# Antibody Fv replacements against a putative transmembrane protein

The target is a putative transmembrane protein from Alphaproteobacteria.

Target sequence: MLSALNTARRSDGQGPLVISESLCRAALSHARDLAGQGLVGHRGTDGSTPAMRAPRTGFDGRVLGEVVARAPDHEVSVLRDWLDQPESRAVLLDPQARQMGVARHVTPDGMGWWVLLVGTGGDQG

Starting Fv, numbered sequentially along each chain: VH: QVQLKESGPGLVAPSQSLSITCTVSGFSLTKQGVHWVRQPPGKGLEWLGIIDTDGVTFYDSALMSRLSISKDNSKSQVFLKMNSLQSTDTAMYYCASTVVKGNGYRTYWGQGTLVTVSA VL: DVLMTQTPLSLPVSLGDQASISCRSSQILHSGNDPNFLEWYLQKPGQSPKLLIYKISTRSSGVPDRFSGSGSGTDFTLKISGVEAEDLGVYYCFQSLVLPLTFGGGTQLEIK

A model of the two together, with the target as the first chain:
């Protein structure tokens, strides 16, 4: 995921992202929440937004955006689909973004629940 | 059902501190965050801050040096404290929470409490 | 901080008219693939604000279908078809994507 996204970012004239472990943990927590809801969206069942969830896992920067998906288990498809949609693409290619976190939760029916966060000014962990 | 109710001092002198209590019912403070919003008389809504389920707080940038939000989960109470009051802090003060219900969201507001800062 | 600018500040109408209220953000609100960050509130005189629209265009429970929301990027619109007396008051947009969360300045819907 990271390498492919950084290739797309370089092609767009943007700087590379690095993995934030804290953003990955926040992404995983939300992916599990989405699976429990059976819906994709940015709002948690507790009313939380991405910017509120990231500090829970120790991210000390600013969240710039989030993308979510419900899709079968292959990450190359998910990234391609996000990059093909203007609003998701804008999150992934944000000029200010420096860190990312990504997670997948797979339910027993084989469905993948994907969350990717981008941020800036954080500690990579 | 979901209810929020603010209780504040009414009249406060300049340079003193404001303390307001939001008492909630119909949901647990461990499951929903609570926002604070104020409205000066005849003016618009101003978001002040939030305390989330884990007790993490976020504040308005201009006011953050004077604001403190805390809570007591067992008493179902959220507290707003503001220091160094000025006449421009005269406002109706609200607490609010967004509750997920089924496929939608509802936002519940208290009735508000008027705080007047006057010599 | 994201500044939310509403126009007009005052909107006089006759009952039965269509009303349109604009909200513009100072930066692009990157929703990703869920618009759950842009809301509209109505505050009637002497009352607390009440949620009308969330997710840019989804009506809250009990809100009549004469209310509709739309928009993307920096430009968002609330429309009211066939204004009724109970619609009078001040309308606020609100963004919950970027901390600190911010309201628009308000639009007063009033009788001509």
């Amino acid at each position: 995921m990271l390498s492919a996204l950084n290739t797309a970012r370089r092609s767009d004239g943007q700087g590379p992202l690095v993995i934030s472990e804290s953003l990955c943990r926040a992404a995983l927590s939300h992916a599990r929440d989405l699976a429990g809801q059976g819906l994709v969206g940015h709002r948690g069942t507790d009313g939380s937004t991405p910017a509120m969830r990231a500090p829970r896992t120790g991210f000390d920067g600013r969240v710039l955006g989030e993308v979510v998906a419900r899709a079968p288990d292959h990450e190359v498809s998910v990234l391609r689909d996000w990059l093909d949609q203007p609003e998701s693409r804008a999150v992934l290619l944000d000029p200010q973004a420096r860190q990312m976190g990504v997670a997948r939760h797979v339910t027993p029916d084989g469905m993948g629940w994907w969350v990717l966060l981008v941020g800036t000014g954080g500690d990579q962990g | 059902q979901v209810q929020l109710k603010e209780s504040g001092p009414g009249l406060v002198a300049p340079s003193q501190s404001l303390s307001i209590t939001c008492t909630v019912s119909g949901f647990s403070l461990t499951k929903q965050g609570v926002h604070w919003v104020r409205q000066p008389p005849g003016k618009g809504l101003e978001w002040l801050g939030i305390i989330d389920t884990d007790g993490v707080t976020f504040y308005d940038s201009a006011l953050m040096s004077r604001l403190s939000i805390s809570k007591d989960n067992s008493k179902s109470q959220v507290f707003l404290k503001m220091n160094s009051l000025q006449s421009t802090d005269t406002a109706m003060y609200y607490c609010a929470s967004t509750v997920v219900k089924g496929n939608g969201y509802r936002t519940y507001w208290g009735q508000g409490t008027l705080v007047t800062v006057s010599a | 901080d994201v500044l939310m600018t509403q126009t007009p500040l005052s909107l006089p109408v006759s009952l039965g008219d269509q009303a349109s209220i604009s909200c513009r953000s100072s930066q692009i609100l990157h929703s990703g693939n869920d618009p759950n960050f842009l809301e509209w509130y109505l505050q009637k005189p002497g009352q607390s604000p009440k949620l009308l629209i969330y997710k840019i265009s989804t009506r809250s429970s009990g809100v009549p279908d004469r209310f509709s929301g739309s928009g993307s990027g920096t430009d968002f619109t609330l429309k009211i078809s066939g204004v009724e007396a109970e619609d009078l008051g001040v309308y606020y947009c609100f963004q919950s994507l970027v901390l600190p969360l911010t309201f628009g300045g308000g639009t007063q819907l009033e009788i001509k």

All structures and outcomes here are computed predictions, and none has been measured in the lab.

## Step 1: VH Y105D + VL G32K + VL S96H

VH Y105D + VL G32K + VL S96H heavily underperforms the starting design in silico, so the start remains the template, the best design so far. In the template, VH Y105 lies against target R43, VL S96 grazes target R43 and T49, and VL G32 sits near target E87, S88 and V91. The variant cannot be placed with confidence, so its contacts are unknown. Losing the aromatic ring or crowding either small position could be responsible.

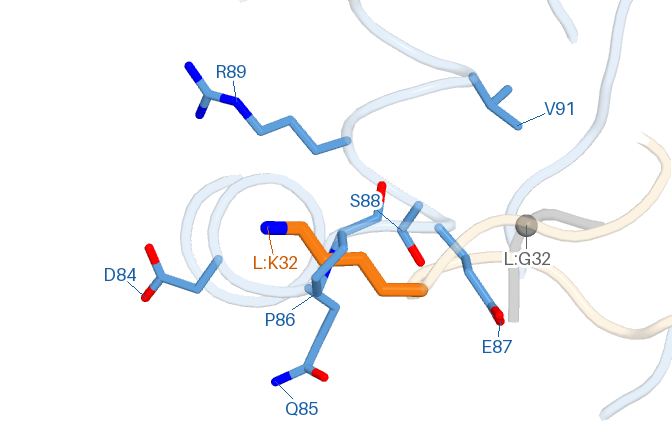
VL G32K laid onto the template's pose near target E87, S88 and V91, with the old side chain gray, the new one orange and target residues blue. Only one of the repeated predictions is pictured each time, with dashes for its possible hydrogen bonds; the discussion ignores those that don't recur across predictions.

## Step 2: VL S31L

Predicted affinity rises with VL S31L, and this design becomes the template. The CDR-L1 serine hydrogen-bonds to target H42 and E87. Leucine instead nestles against target H42, P50 and G65, and its backbone pairs with that of target E66. Nearby, VL N33 gains a backbone hydrogen bond to target H42, while VL D34 loses a bond to that residue's backbone. A larger nonpolar side chain probably fills space that serine leaves open.

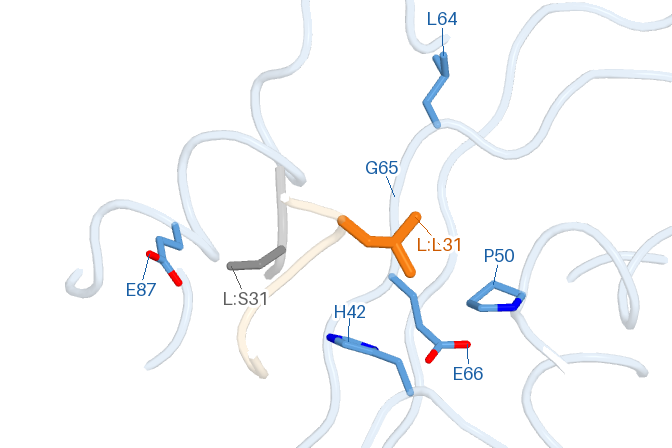
VL S31L beside target H42, P50, G65, E66 and E87.

## Step 3: VH D54E + VH T98R + VH N103Y

With VH D54E + T98R + N103Y, the Fv is expected to be a much weaker binder, and the template stays. Beforehand, VH D54 forms a salt bridge with target R56, VH T98 brushes target D46 and G47, and VH N103 rests on target L39. All three side chains grow, so crowding is plausible, but no reliable pose emerges to show it.

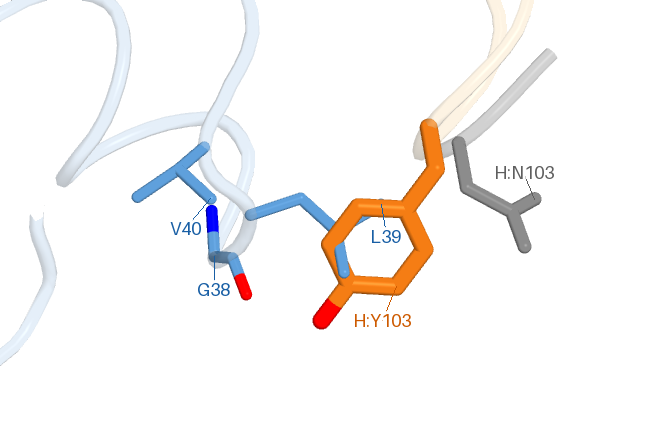
VH N103Y overlaid on the template's pose, with target G38, L39 and V40.

## Step 4: VH V100S + VL G32V

Predicted affinity falls sharply with VH V100S + VL G32V, and neither is kept. VH V100 packs against target R43 and T45, whereas serine only skims T45. At VL 32, valine adds contacts with target H42, E87 and S88, but its neighbours lose backbone hydrogen bonds: VL L31 to target E66, and VL N33 to target H42. The branched side chain may unseat CDR-L1, though the lost VH packing could matter as much.

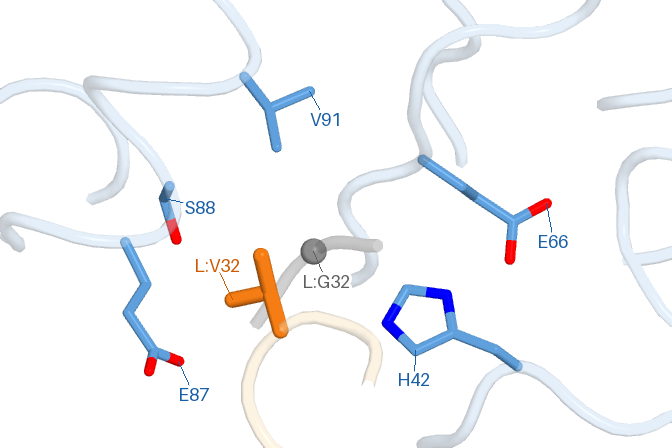
VL G32V among target H42, E66, E87, S88 and V91.

## Step 5: VH N103F + VL D34G

The pair VH N103F + VL D34G underperforms by a wide margin in silico and is dropped. Phenylalanine at VH 103 leans on target L39, as asparagine does. VL D34 lies along target G41 and H42 with a backbone hydrogen bond to H42, while glycine holds no lasting contact. The backbone bonds from VL L31 to target E66 and VL N33 to target H42 vanish again. This suggests that glycine loosens CDR-L1, although it is not tested alone.

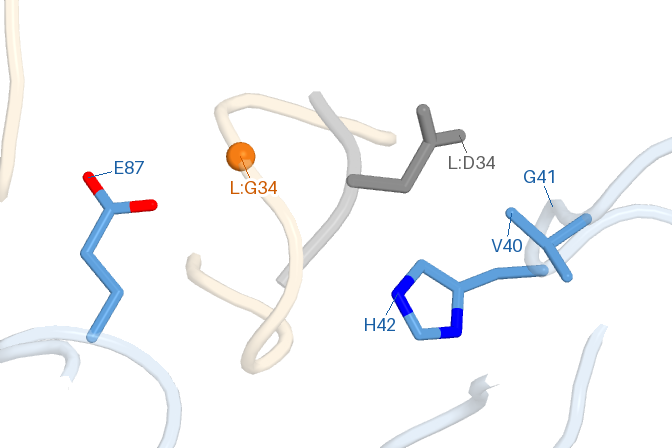
VL D34G next to target V40, G41, H42 and E87.

## Step 6: VL L31I

VL L31I leaves predicted affinity about level, so the template keeps leucine. Isoleucine gives up the packing against target H42 but still meets target P50 and G65 and preserves the backbone bond with target E66. Either branched hydrocarbon appears to suit this spot.

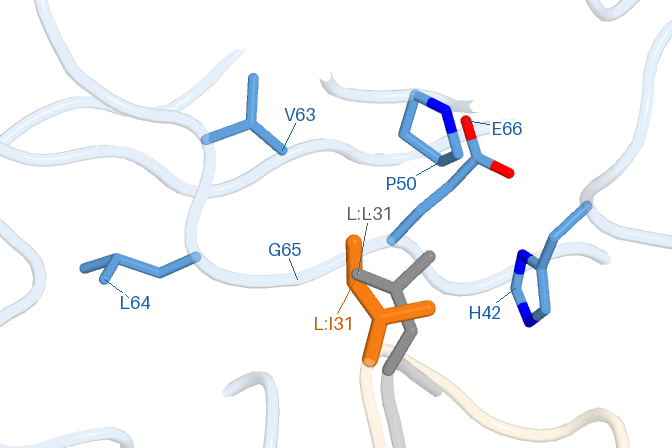
VL L31I with target H42, P50, G65 and E66.

## Step 7: VH G33S + VL G32F

A far weaker binder is expected from VH G33S + VL G32F, so both glycines stay. In the template, VH G33 bonds backbone to backbone with target D46, and VL G32 lightly touches target H42, E66, E87 and V91. The variant has no dependable pose. Glycine permits close approach and unusual backbone angles, and either site may need that.

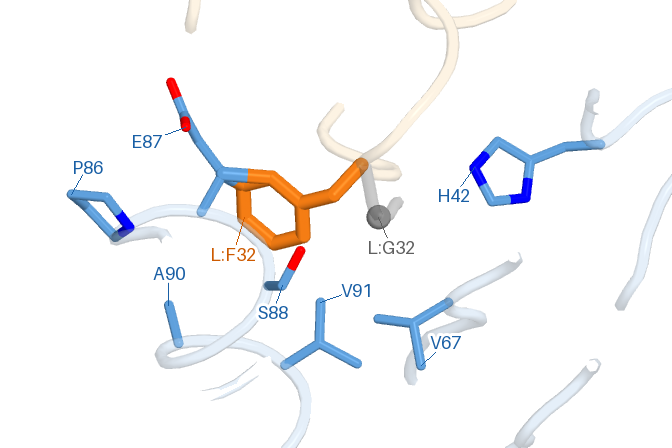
VL G32F near target H42, V67, E87, S88 and V91.

## Step 8: VH V99T + VH K101R + VH N103D

VH V99T + K101R + N103D outperforms the template in silico, and all three CDR-H3 replacements are carried forward. Valine at VH 99 has no stable contact, but threonine, similar in shape and bearing a hydroxyl, hydrogen-bonds to the backbone of target T45. VH V100 gains a backbone bond with the same residue, while VH Q32 loses its bond there. VH 101 makes no steady contact before or after, and VH 103 lets go of target L39. The new bonds to target T45 are a likely explanation, but no replacement can be credited separately.

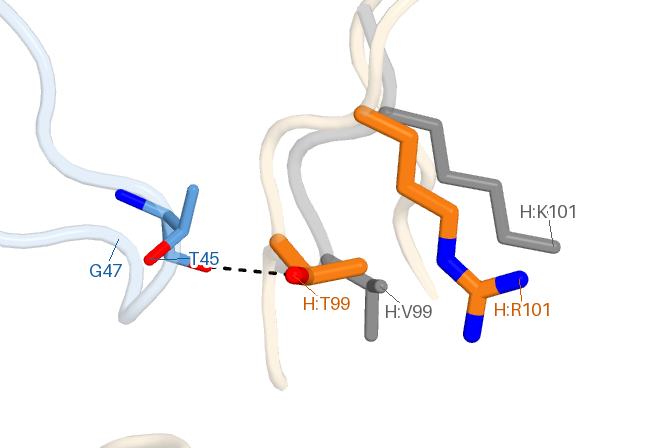
VH V99T and VH K101R with target T45 and G47.

## Step 9: VH D52L

In silico, VH D52L performs on a par with the template and is not adopted. Aspartate's salt bridge to target R56 gives way to leucine packing against target M52 and R56, and VH D54 picks up a bridge to that arginine. Among other shifts, VL L101 reaches target M52 and VH V100 loses its backbone bond with target T45. The gains and losses seem to cancel.

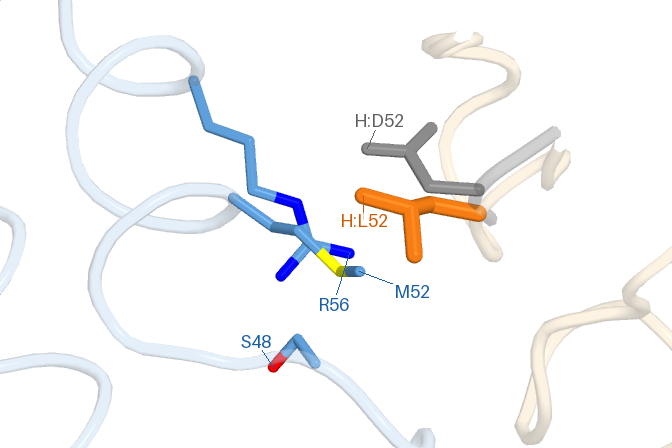
VH D52L beside target S48, M52 and R56.

## Step 10: VH Y105G + VL L31I + VL L97W

With VH Y105G + VL L31I + VL L97W, predicted affinity falls, and the template is unchanged. Glycine removes the tyrosine's packing on target R43, and VH T99 and V100 lose their bonds to target T45. VL 97 goes from grazing target T49 to covering target H42 and P50, both formerly partners of VL L31, while VL I31 merely brushes target V91. Since isoleucine alone is tolerated in step 6, tryptophan may be displacing it.

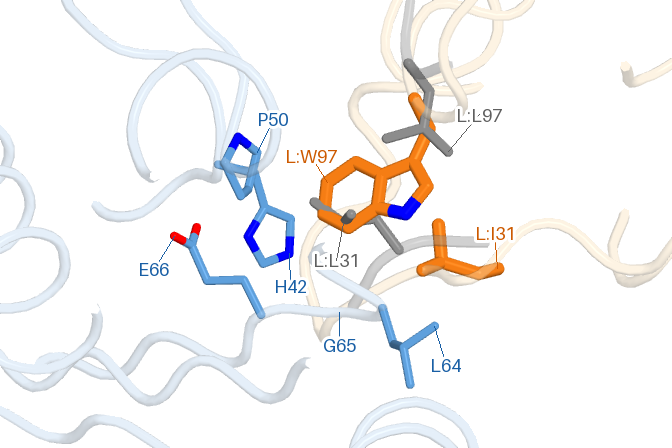
VL L31I and VL L97W with target H42, P50, G65 and E66.

## Step 11: VH D54R + VL L31S + VL D34E

VH D54R + VL L31S + VL D34E is expected to give a weaker binder and is set aside. Where VH D54 lightly touches target R56, arginine presses against it, bringing two positive charges together. Serine at VL 31 forfeits leucine's packing and its backbone bond with target E66. Glutamate at VL 34 holds target H42 but loses G41. Reversing step 2 probably costs something, and repulsion may add to it.

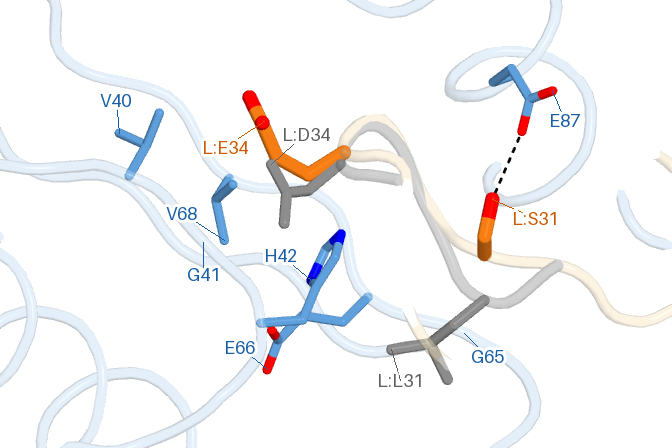
VL L31S and VL D34E near target G41, H42, G65 and E66.

## Step 12: VH G102P + VL N36P

Predicted affinity rises with VH G102P + VL N36P, and both enter the template. VH 102 only skims target L39, adding a faint touch on target Q37 as proline, and VL 36 has no steady contact in either form. Elsewhere, VH Y105 gains a hydrogen bond to target R43, and VL L31 loses its packing against target E66. The prolines' own contacts do not explain the gain; one or both may stiffen a loop in a useful shape.

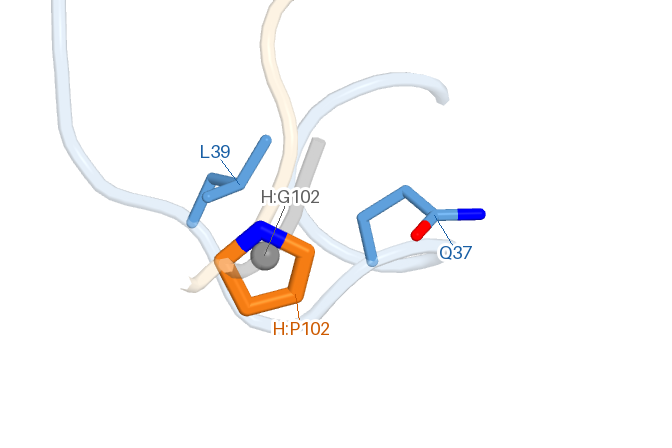
VH G102P with target Q37 and L39.

## Step 13: VL N33M

VL N33M greatly underperforms in silico, so asparagine stays. VL N33 hydrogen-bonds to the backbone of target V68, makes a backbone bond to target H42, and fits against target V67 and S88. Methionine trades all this for contact with target W82. The bonds from VL L31 to target E66 and VH Y105 to target R43 also disappear. Asparagine's amide likely anchors CDR-L1 in a way that a longer, nonpolar side chain cannot.

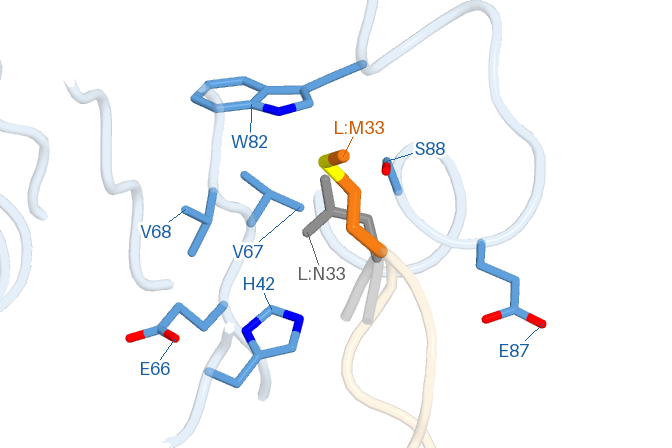
VL N33M among target H42, V67, V68, W82 and S88.

## Step 14: VH G33R + VL L99F

For VH G33R + VL L99F, predicted affinity falls steeply, and neither is retained. In the template, VH G33 pairs with the backbone of target D46, and VL L99 sits against target A51 and M52. The variant yields no trustworthy pose, so the cause is uncertain, but either site may lack room for the added bulk.

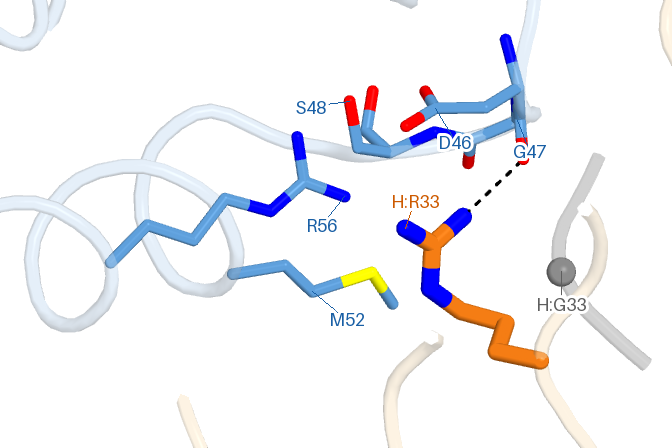
VH G33R near target D46, G47, S48, M52 and R56.

## The resulting design

The best design overall is the template from step 12, carrying VH V99T + K101R + G102P + N103D and VL S31L + N36P. It is expected to be a much stronger binder than the start, and its interface is modelled with confidence.

Final Fv: VH: QVQLKESGPGLVAPSQSLSITCTVSGFSLTKQGVHWVRQPPGKGLEWLGIIDTDGVTFYDSALMSRLSISKDNSKSQVFLKMNSLQSTDTAMYYCASTTVRPDGYRTYWGQGTLVTVSA VL: DVLMTQTPLSLPVSLGDQASISCRSSQILHLGNDPPFLEWYLQKPGQSPKLLIYKISTRSSGVPDRFSGSGSGTDFTLKISGVEAEDLGVYYCFQSLVLPLTFGGGTQLEIK

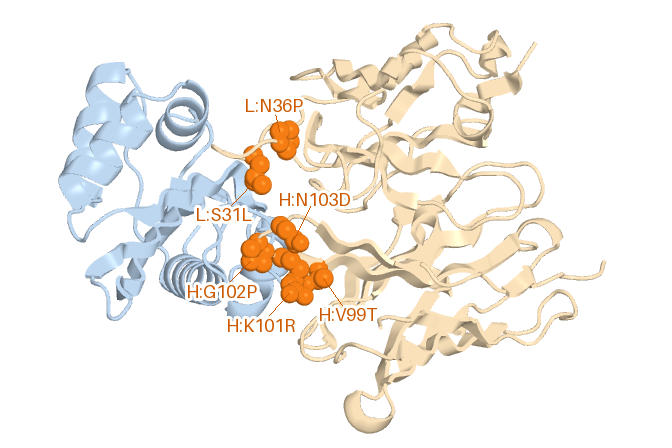
The whole final complex, with the target pale blue, the binder pale orange and side chains that differ from the start as orange spheres.

## What this target wants from a binder

The predictions favor a CDR-L1 that hugs target H42 and hydrogen-bonds to the strand backbone at target E66 and V68. That means leucine or isoleucine at VL 31 and asparagine at VL 33, both supported by single replacements. Combined replacements also point to keeping glycine at VL 32 and aspartate at VL 34.

Around target R43, the models place an acid at VL E39, aromatic rings at VH Y105 and VL F37, and a small hydroxyl at VL S96. VH T99, V100 and G33 hold the backbone of target T45 and D46. Nonpolar VH I50, VH F58 and VL L99 cover target M52, while target R56 accepts aspartate or leucine at VH 52 with VH D54 nearby. Prolines at VH 102 and VL 36 are favored as a pair.

The predictions argue against exchanging the hydrogen bonds of VL N33 for nonpolar contact. More tentatively, since these changes come in groups, they disfavor enlarging VL G32 or VH G33, trimming VH V100 or Y105, and placing positive charge beside target R56.